# Side-chain preferences of a minibinder against a bacterial AAA family ATPase

The site on this bacterial AAA family ATPase posed a problem of mixed chemistry. Its helices and loops presented valines and leucines among arginines, aspartates and threonines, so a partner had to cover nonpolar surface while leaving nearby polar groups satisfied. Variants of an 87-residue helical minibinder were compared at this site. All structures and effects on binding came from prediction and should be read as plausible estimates, since none was measured.

Target sequence: MTGNLIVVTGTTGSGKTTTCREFIDRHDDPWLHFGADNALGTLMSRKFVDGGARCDEGVCIEPADADDPDSPYELKLGAVGMPVIHAMHRMIAAALDFGMNIITDHVTTMNPPILEDCVRVLHGYPVLFVALKPPPEILDARIDGRLEDVARVVGMEQAKVTNERTRRGSQSIGREIYSHDCFDLVLDTGKLSPAEVAQAIAQRQRMGPGEGFGRLAGRFGVAG

Starting binder sequence: SDPYSLNDKEFIDAEVELKAAAANDPDVGGEQRAANAAMLSELALMFFQNGDDFFGFFDEAKRILYAWRHGKISKAETIARLRRLMQ

In each round, swaps were made in the baseline, meaning the best binder up to that point, and the variant was judged against it. Swaps were carried forward only where stated.

## Helix 3 and the target's polar surface

The first round introduced p.Phe55Gln in helix 3, where phenylalanine had rested against target Leu40, Gly41 and Val49. The modelled interface improved, and the swap was kept. Glutamine lay against target Thr17 and Arg21 and hydrogen-bonded to the arginine, suggesting that an amide could exploit polar partners that the ring could not.

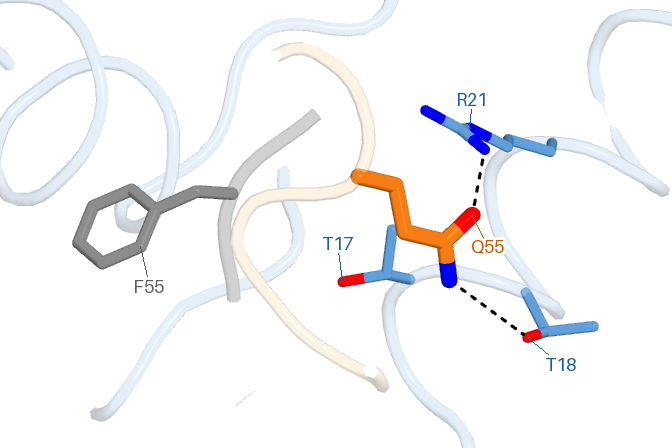
The p.Phe55Gln site, with the old binder laid onto the new pose, the old side chain gray, the new one orange, and target Thr17, Thr18 and Arg21 blue. Here and below, any dashes link polar atoms that lie close in one sampled model; only those that persist from model to model count as bonds in the text.

## Helices 1 and 2 and the adjoining loop

Binder Leu45, in helix 2, contacted target Val154, Gln158 and Thr162. With p.Leu45Phe, the design was far inferior by the score. It could not be placed reliably on the target, so crowding by the larger ring was only a possible explanation.

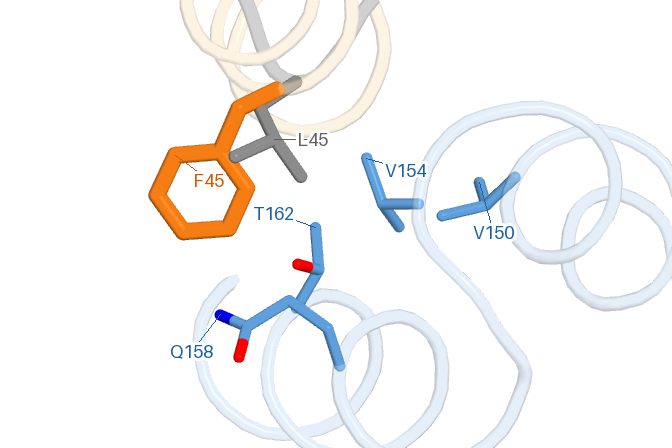
The p.Leu45Phe swap beside target Val150, Val154, Gln158 and Thr162.

In helix 1, p.Lys19Arg replaced a lysine that hydrogen-bonded to the backbone of target Val153. The modelled interaction got weaker. No dependable binding geometry emerged, although the result suggested that positive charge alone was insufficient here.

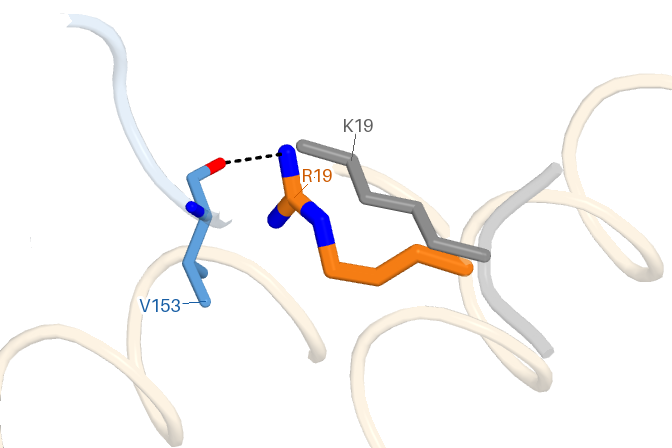
The p.Lys19Arg swap beside target Val153.

The next round, p.Met46Phe, changed a helix 2 methionine lying against target Arg46. This variant came out ahead in the prediction and became the baseline. The ring only grazed target Arg46 and Val49, but binder Met86 gained contact with that arginine and binder Asp52 with target Gly13, so the benefit may have been indirect.

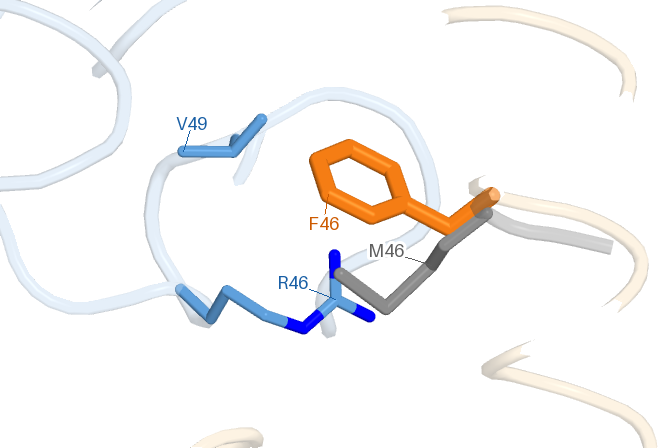
The p.Met46Phe swap with target Arg46 and Val49.

Binder Asp52 touched target Gly13 and formed a salt bridge with target Arg146 before p.Asp52Pro. The variant was predicted to bind more weakly. Proline met target Thr12 and Arg146 but could not pair with the positive charge, a likely cost alongside its restriction of the backbone.

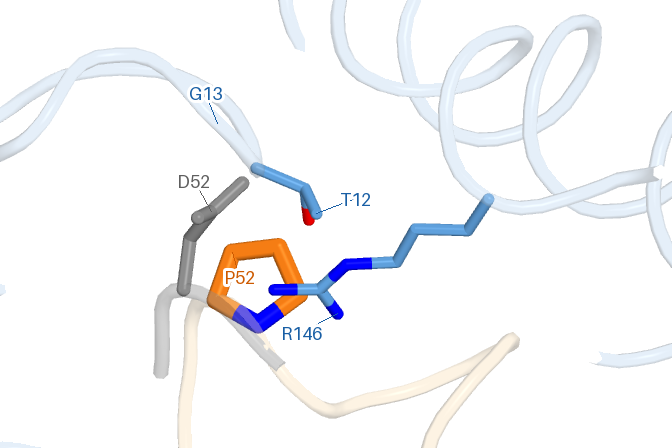
The p.Asp52Pro swap with target Thr12, Gly13 and Arg146.

One round combined p.Glu15Leu in helix 1 with p.Phe54Val in the loop after helix 2. The glutamate had skimmed target Val153, while the phenylalanine covered target Leu40 and Gly41 and made a backbone hydrogen bond to target Asp37. The modelled interaction got stronger, and both swaps were retained. Leucine remained peripheral, valine covered the same two residues, and the backbone of binder Gly56 now bonded to target Asp37. Neither swap could be credited separately.

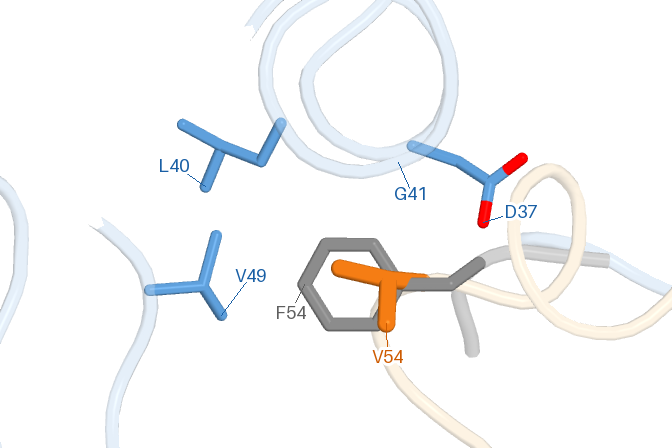
The p.Phe54Val swap among target Asp37, Leu40, Gly41 and Val49.

In helix 2, p.Phe48Gln removed a ring that touched target Ile143, Arg146, Leu147, Val150, Ala159, Thr162 and Asn163. The result was superior by the score and was carried forward. Glutamine contacted a smaller patch, target Val150, Ala159 and Thr162, and hydrogen-bonded to the alanine's backbone. That directional bond may have outweighed the lost nonpolar coverage.

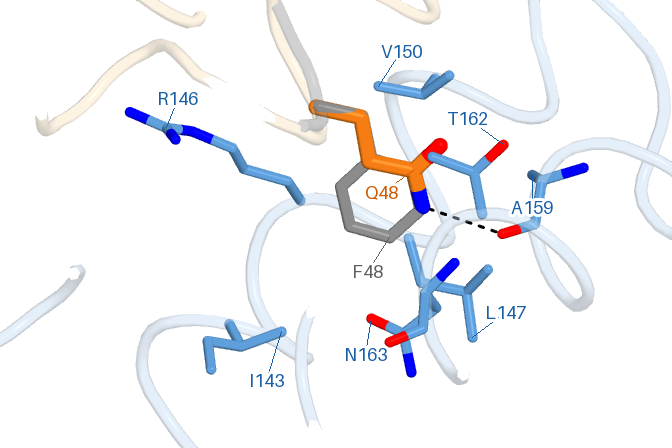
The p.Phe48Gln swap among target Ile143, Arg146, Leu147, Val150, Ala159, Thr162 and Asn163.

## The flanks on helices 1 and 4

Binder Leu15 made only glancing contact with target Val153. After p.Leu15Arg, the modelled interface deteriorated sharply. The binder's placement became uncertain, leaving no contacts to explain so large an effect.

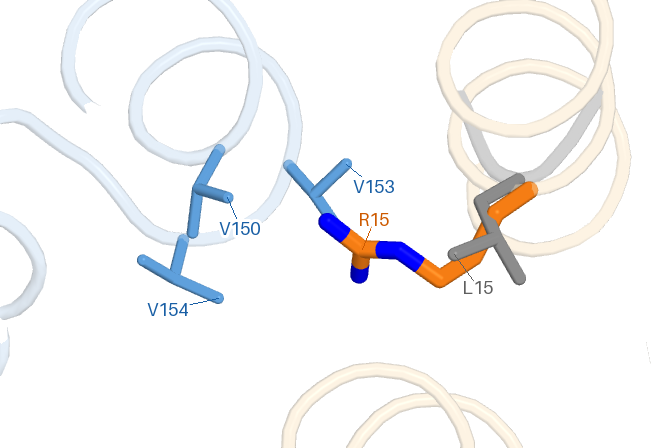
The p.Leu15Arg variant laid onto the earlier design's pose, with target Val150, Val153 and Val154.

In helix 4, p.Met86Asp replaced a residue that leaned on target Arg46 and bonded to it through the binder backbone. The variant came out behind in the prediction. Aspartate formed a salt bridge with that arginine, but binder Glu42 lost its own, so the swap apparently just exchanged one ion pair for another while giving up methionine's nonpolar bulk.

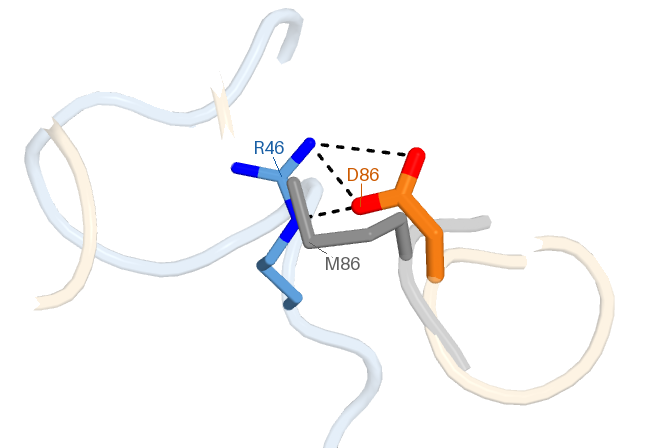
The p.Met86Asp swap next to target Arg46.

Binder Lys9, in helix 1, sat near the like charge of target Arg152. The p.Lys9Tyr variant was inferior by the score. Tyrosine settled against target Asp149, while binder Gln55 lost a hydrogen bond to target Thr18, possibly reflecting a shift of the whole binder.

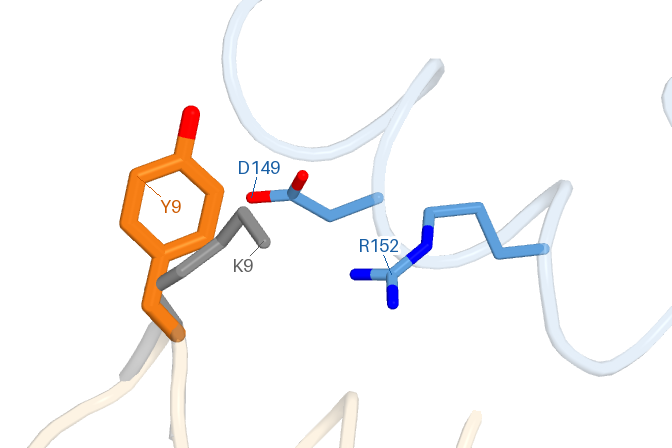
The p.Lys9Tyr swap with target Asp149 and Arg152.

The swap p.Lys9Glu reversed the charge of the same lysine near target Arg152. The prediction was essentially unchanged, and lysine stayed. Glutamate found no consistent partner, suggesting that charge mattered little at this position.

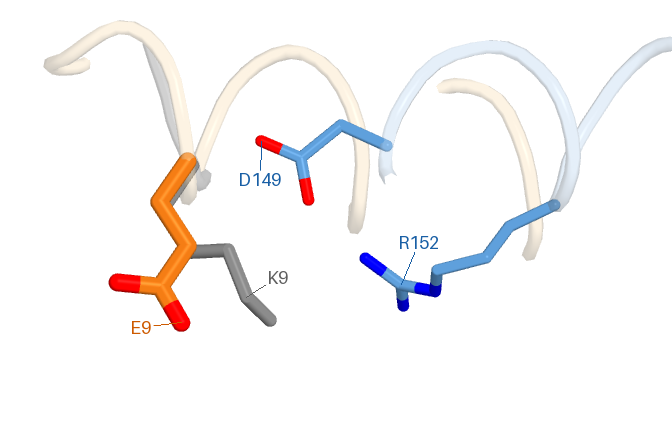
The p.Lys9Glu swap with target Asp149 and Arg152.

## The contact faces of helices 2 and 3

Another round paired p.Leu45Phe with p.Phe57His. The leucine had touched target Val154 and Gln158, while binder Phe57 lay against target Gly41 and Arg46 and shared a backbone hydrogen bond with the glycine. The pair was predicted to bind much more weakly. Binder Phe45 kept the leucine's partners and added target Thr162, whereas the histidine moved to target Thr42 and binder Phe46 lost its packing. The earlier p.Leu45Phe result made that ring a suspect, but the histidine's share was unresolved.

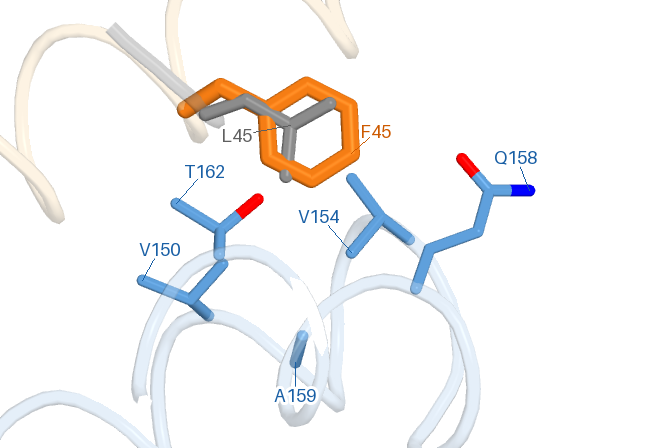
The p.Leu45Phe swap among target Val150, Val154, Gln158, Ala159 and Thr162.

Before p.Ser41Tyr, a small serine in helix 2 scarcely reached target Val153 and Val154. The modelled interface deteriorated with the swap. Tyrosine engaged target Val154 and Gln158, but binder Asn50, Val54 and Gln55 lost contacts, and binder Asp53 approached the like charge of target Asp37. The added bulk probably disturbed the fit elsewhere.

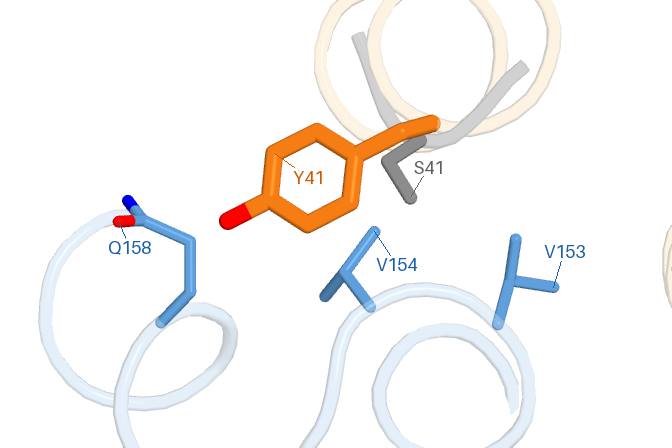
The p.Ser41Tyr swap beside target Val153, Val154 and Gln158.

The swap p.Asp52Glu lengthened the acid that paired with target Arg146. The variant finished about level with the baseline and was not adopted. Glutamate preserved the salt bridge and touched target Gly13. Together with the proline result, this suggested that charge mattered more than length.

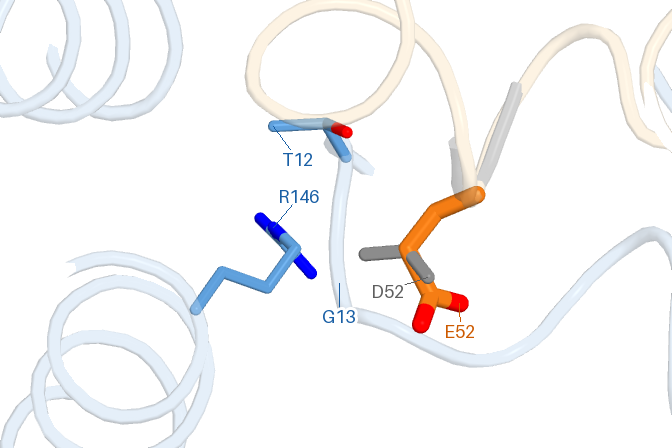
The p.Asp52Glu swap with target Thr12, Gly13 and Arg146.

Next, p.Phe46Met accompanied p.Asn50Gln. By then the phenylalanine rested on target Arg46 and Val49, and the asparagine hydrogen-bonded to the backbone of target Asp50. The modelled interaction got much weaker. Both replacements made only marginal contact, and binder Glu42 lost its salt bridge to target Arg46. A looser fit around that arginine was a plausible cause, although the two effects were not separated.

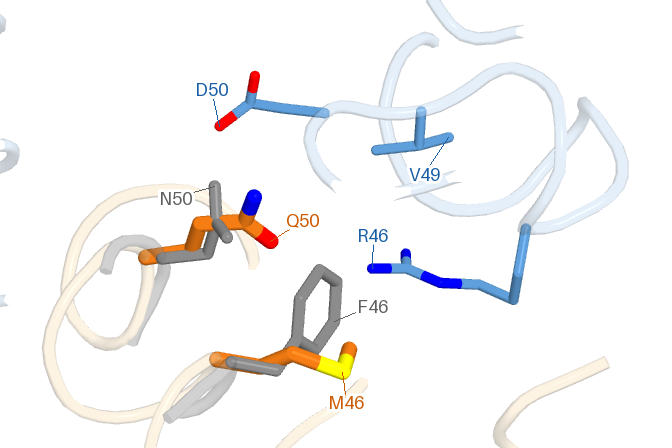
The p.Phe46Met and p.Asn50Gln swaps with target Arg46, Val49 and Asp50.

The combination of p.Ala44Phe and p.Gln55Tyr altered both helices. Alanine had sat against target Val153, while glutamine touched target Thr17 and hydrogen-bonded to target Thr18 and Arg21. The design came out far behind in the prediction. Phenylalanine reached target Val150 and Val153, and tyrosine bonded to target His33 instead of the earlier partners. Binder Gln48 also lost its hydrogen bond and binder Asp8 its salt bridge, so either ring, or both, may have displaced the binder.

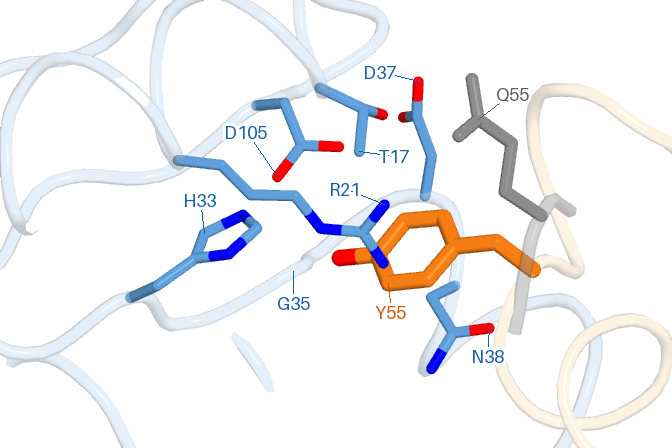
The p.Gln55Tyr swap among target residues including Thr17, Arg21, His33, Asp37 and Asn38.

With p.Ala44Gly, the methyl group facing target Val153 was removed. The modelled interface deteriorated greatly. Glycine hardly reached target Val150 and Val153, and binder Val54, Gln55 and Phe57 lost contacts. Reduced packing and glycine's low helix propensity could both have contributed.

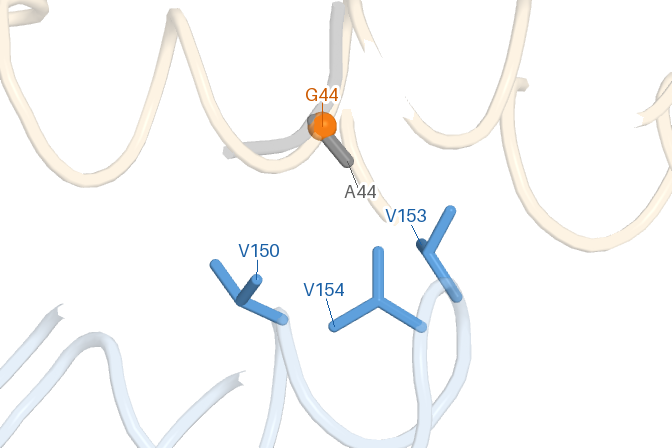
The p.Ala44Gly swap beside target Val150, Val153 and Val154.

## The whole interface

The best design carried p.Glu15Leu, p.Met46Phe, p.Phe48Gln, p.Phe54Val and p.Phe55Gln. It was far superior to the starting binder by the score, and its interface was predicted with confidence.

Best binder sequence: SDPYSLNDKEFIDALVELKAAAANDPDVGGEQRAANAAMLSELALFFQQNGDDVQGFFDEAKRILYAWRHGKISKAETIARLRRLMQ

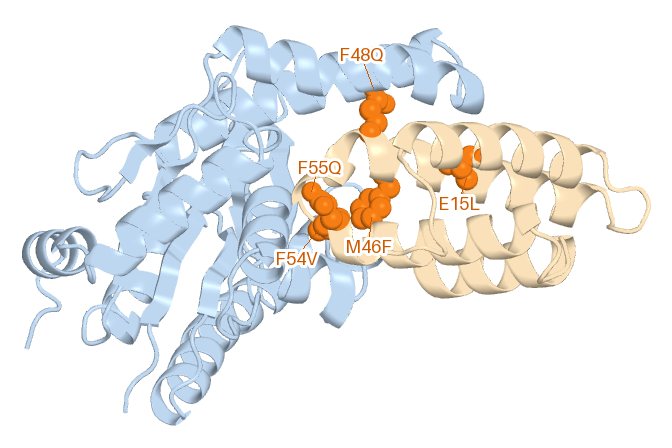
The whole final complex, with the target pale blue, the binder pale orange, and side chains that differ from the start as orange spheres.

Against the target surface from Val150 to Thr162, the predictions favored modest side chains on binder helix 2: nonpolar Ala44 and Leu45, and a hydrogen-bonding amide at position 48. Around target Arg46, Val49 and Asp50, they favored an aromatic ring at binder position 46 and methionine at 86, accompanied by Glu42, Asn50 and Phe57. They also favored glutamine at 55, facing target Thr18 and Arg21, an acid of either length at 52, facing target Arg146, and lysine at 19. Binder Leu15 and Val54 were favored as a pair, while position 9 accepted either charge.

The predictions disfavored aromatic rings at binder positions 9, 41 and 45, glycine at 44, proline at 52, arginine at 15 or 19, aspartate at 86, and rings at 44 and 55 together. Across these variants, a new local contact was often a poor trade when established hydrogen bonds or salt bridges were lost elsewhere.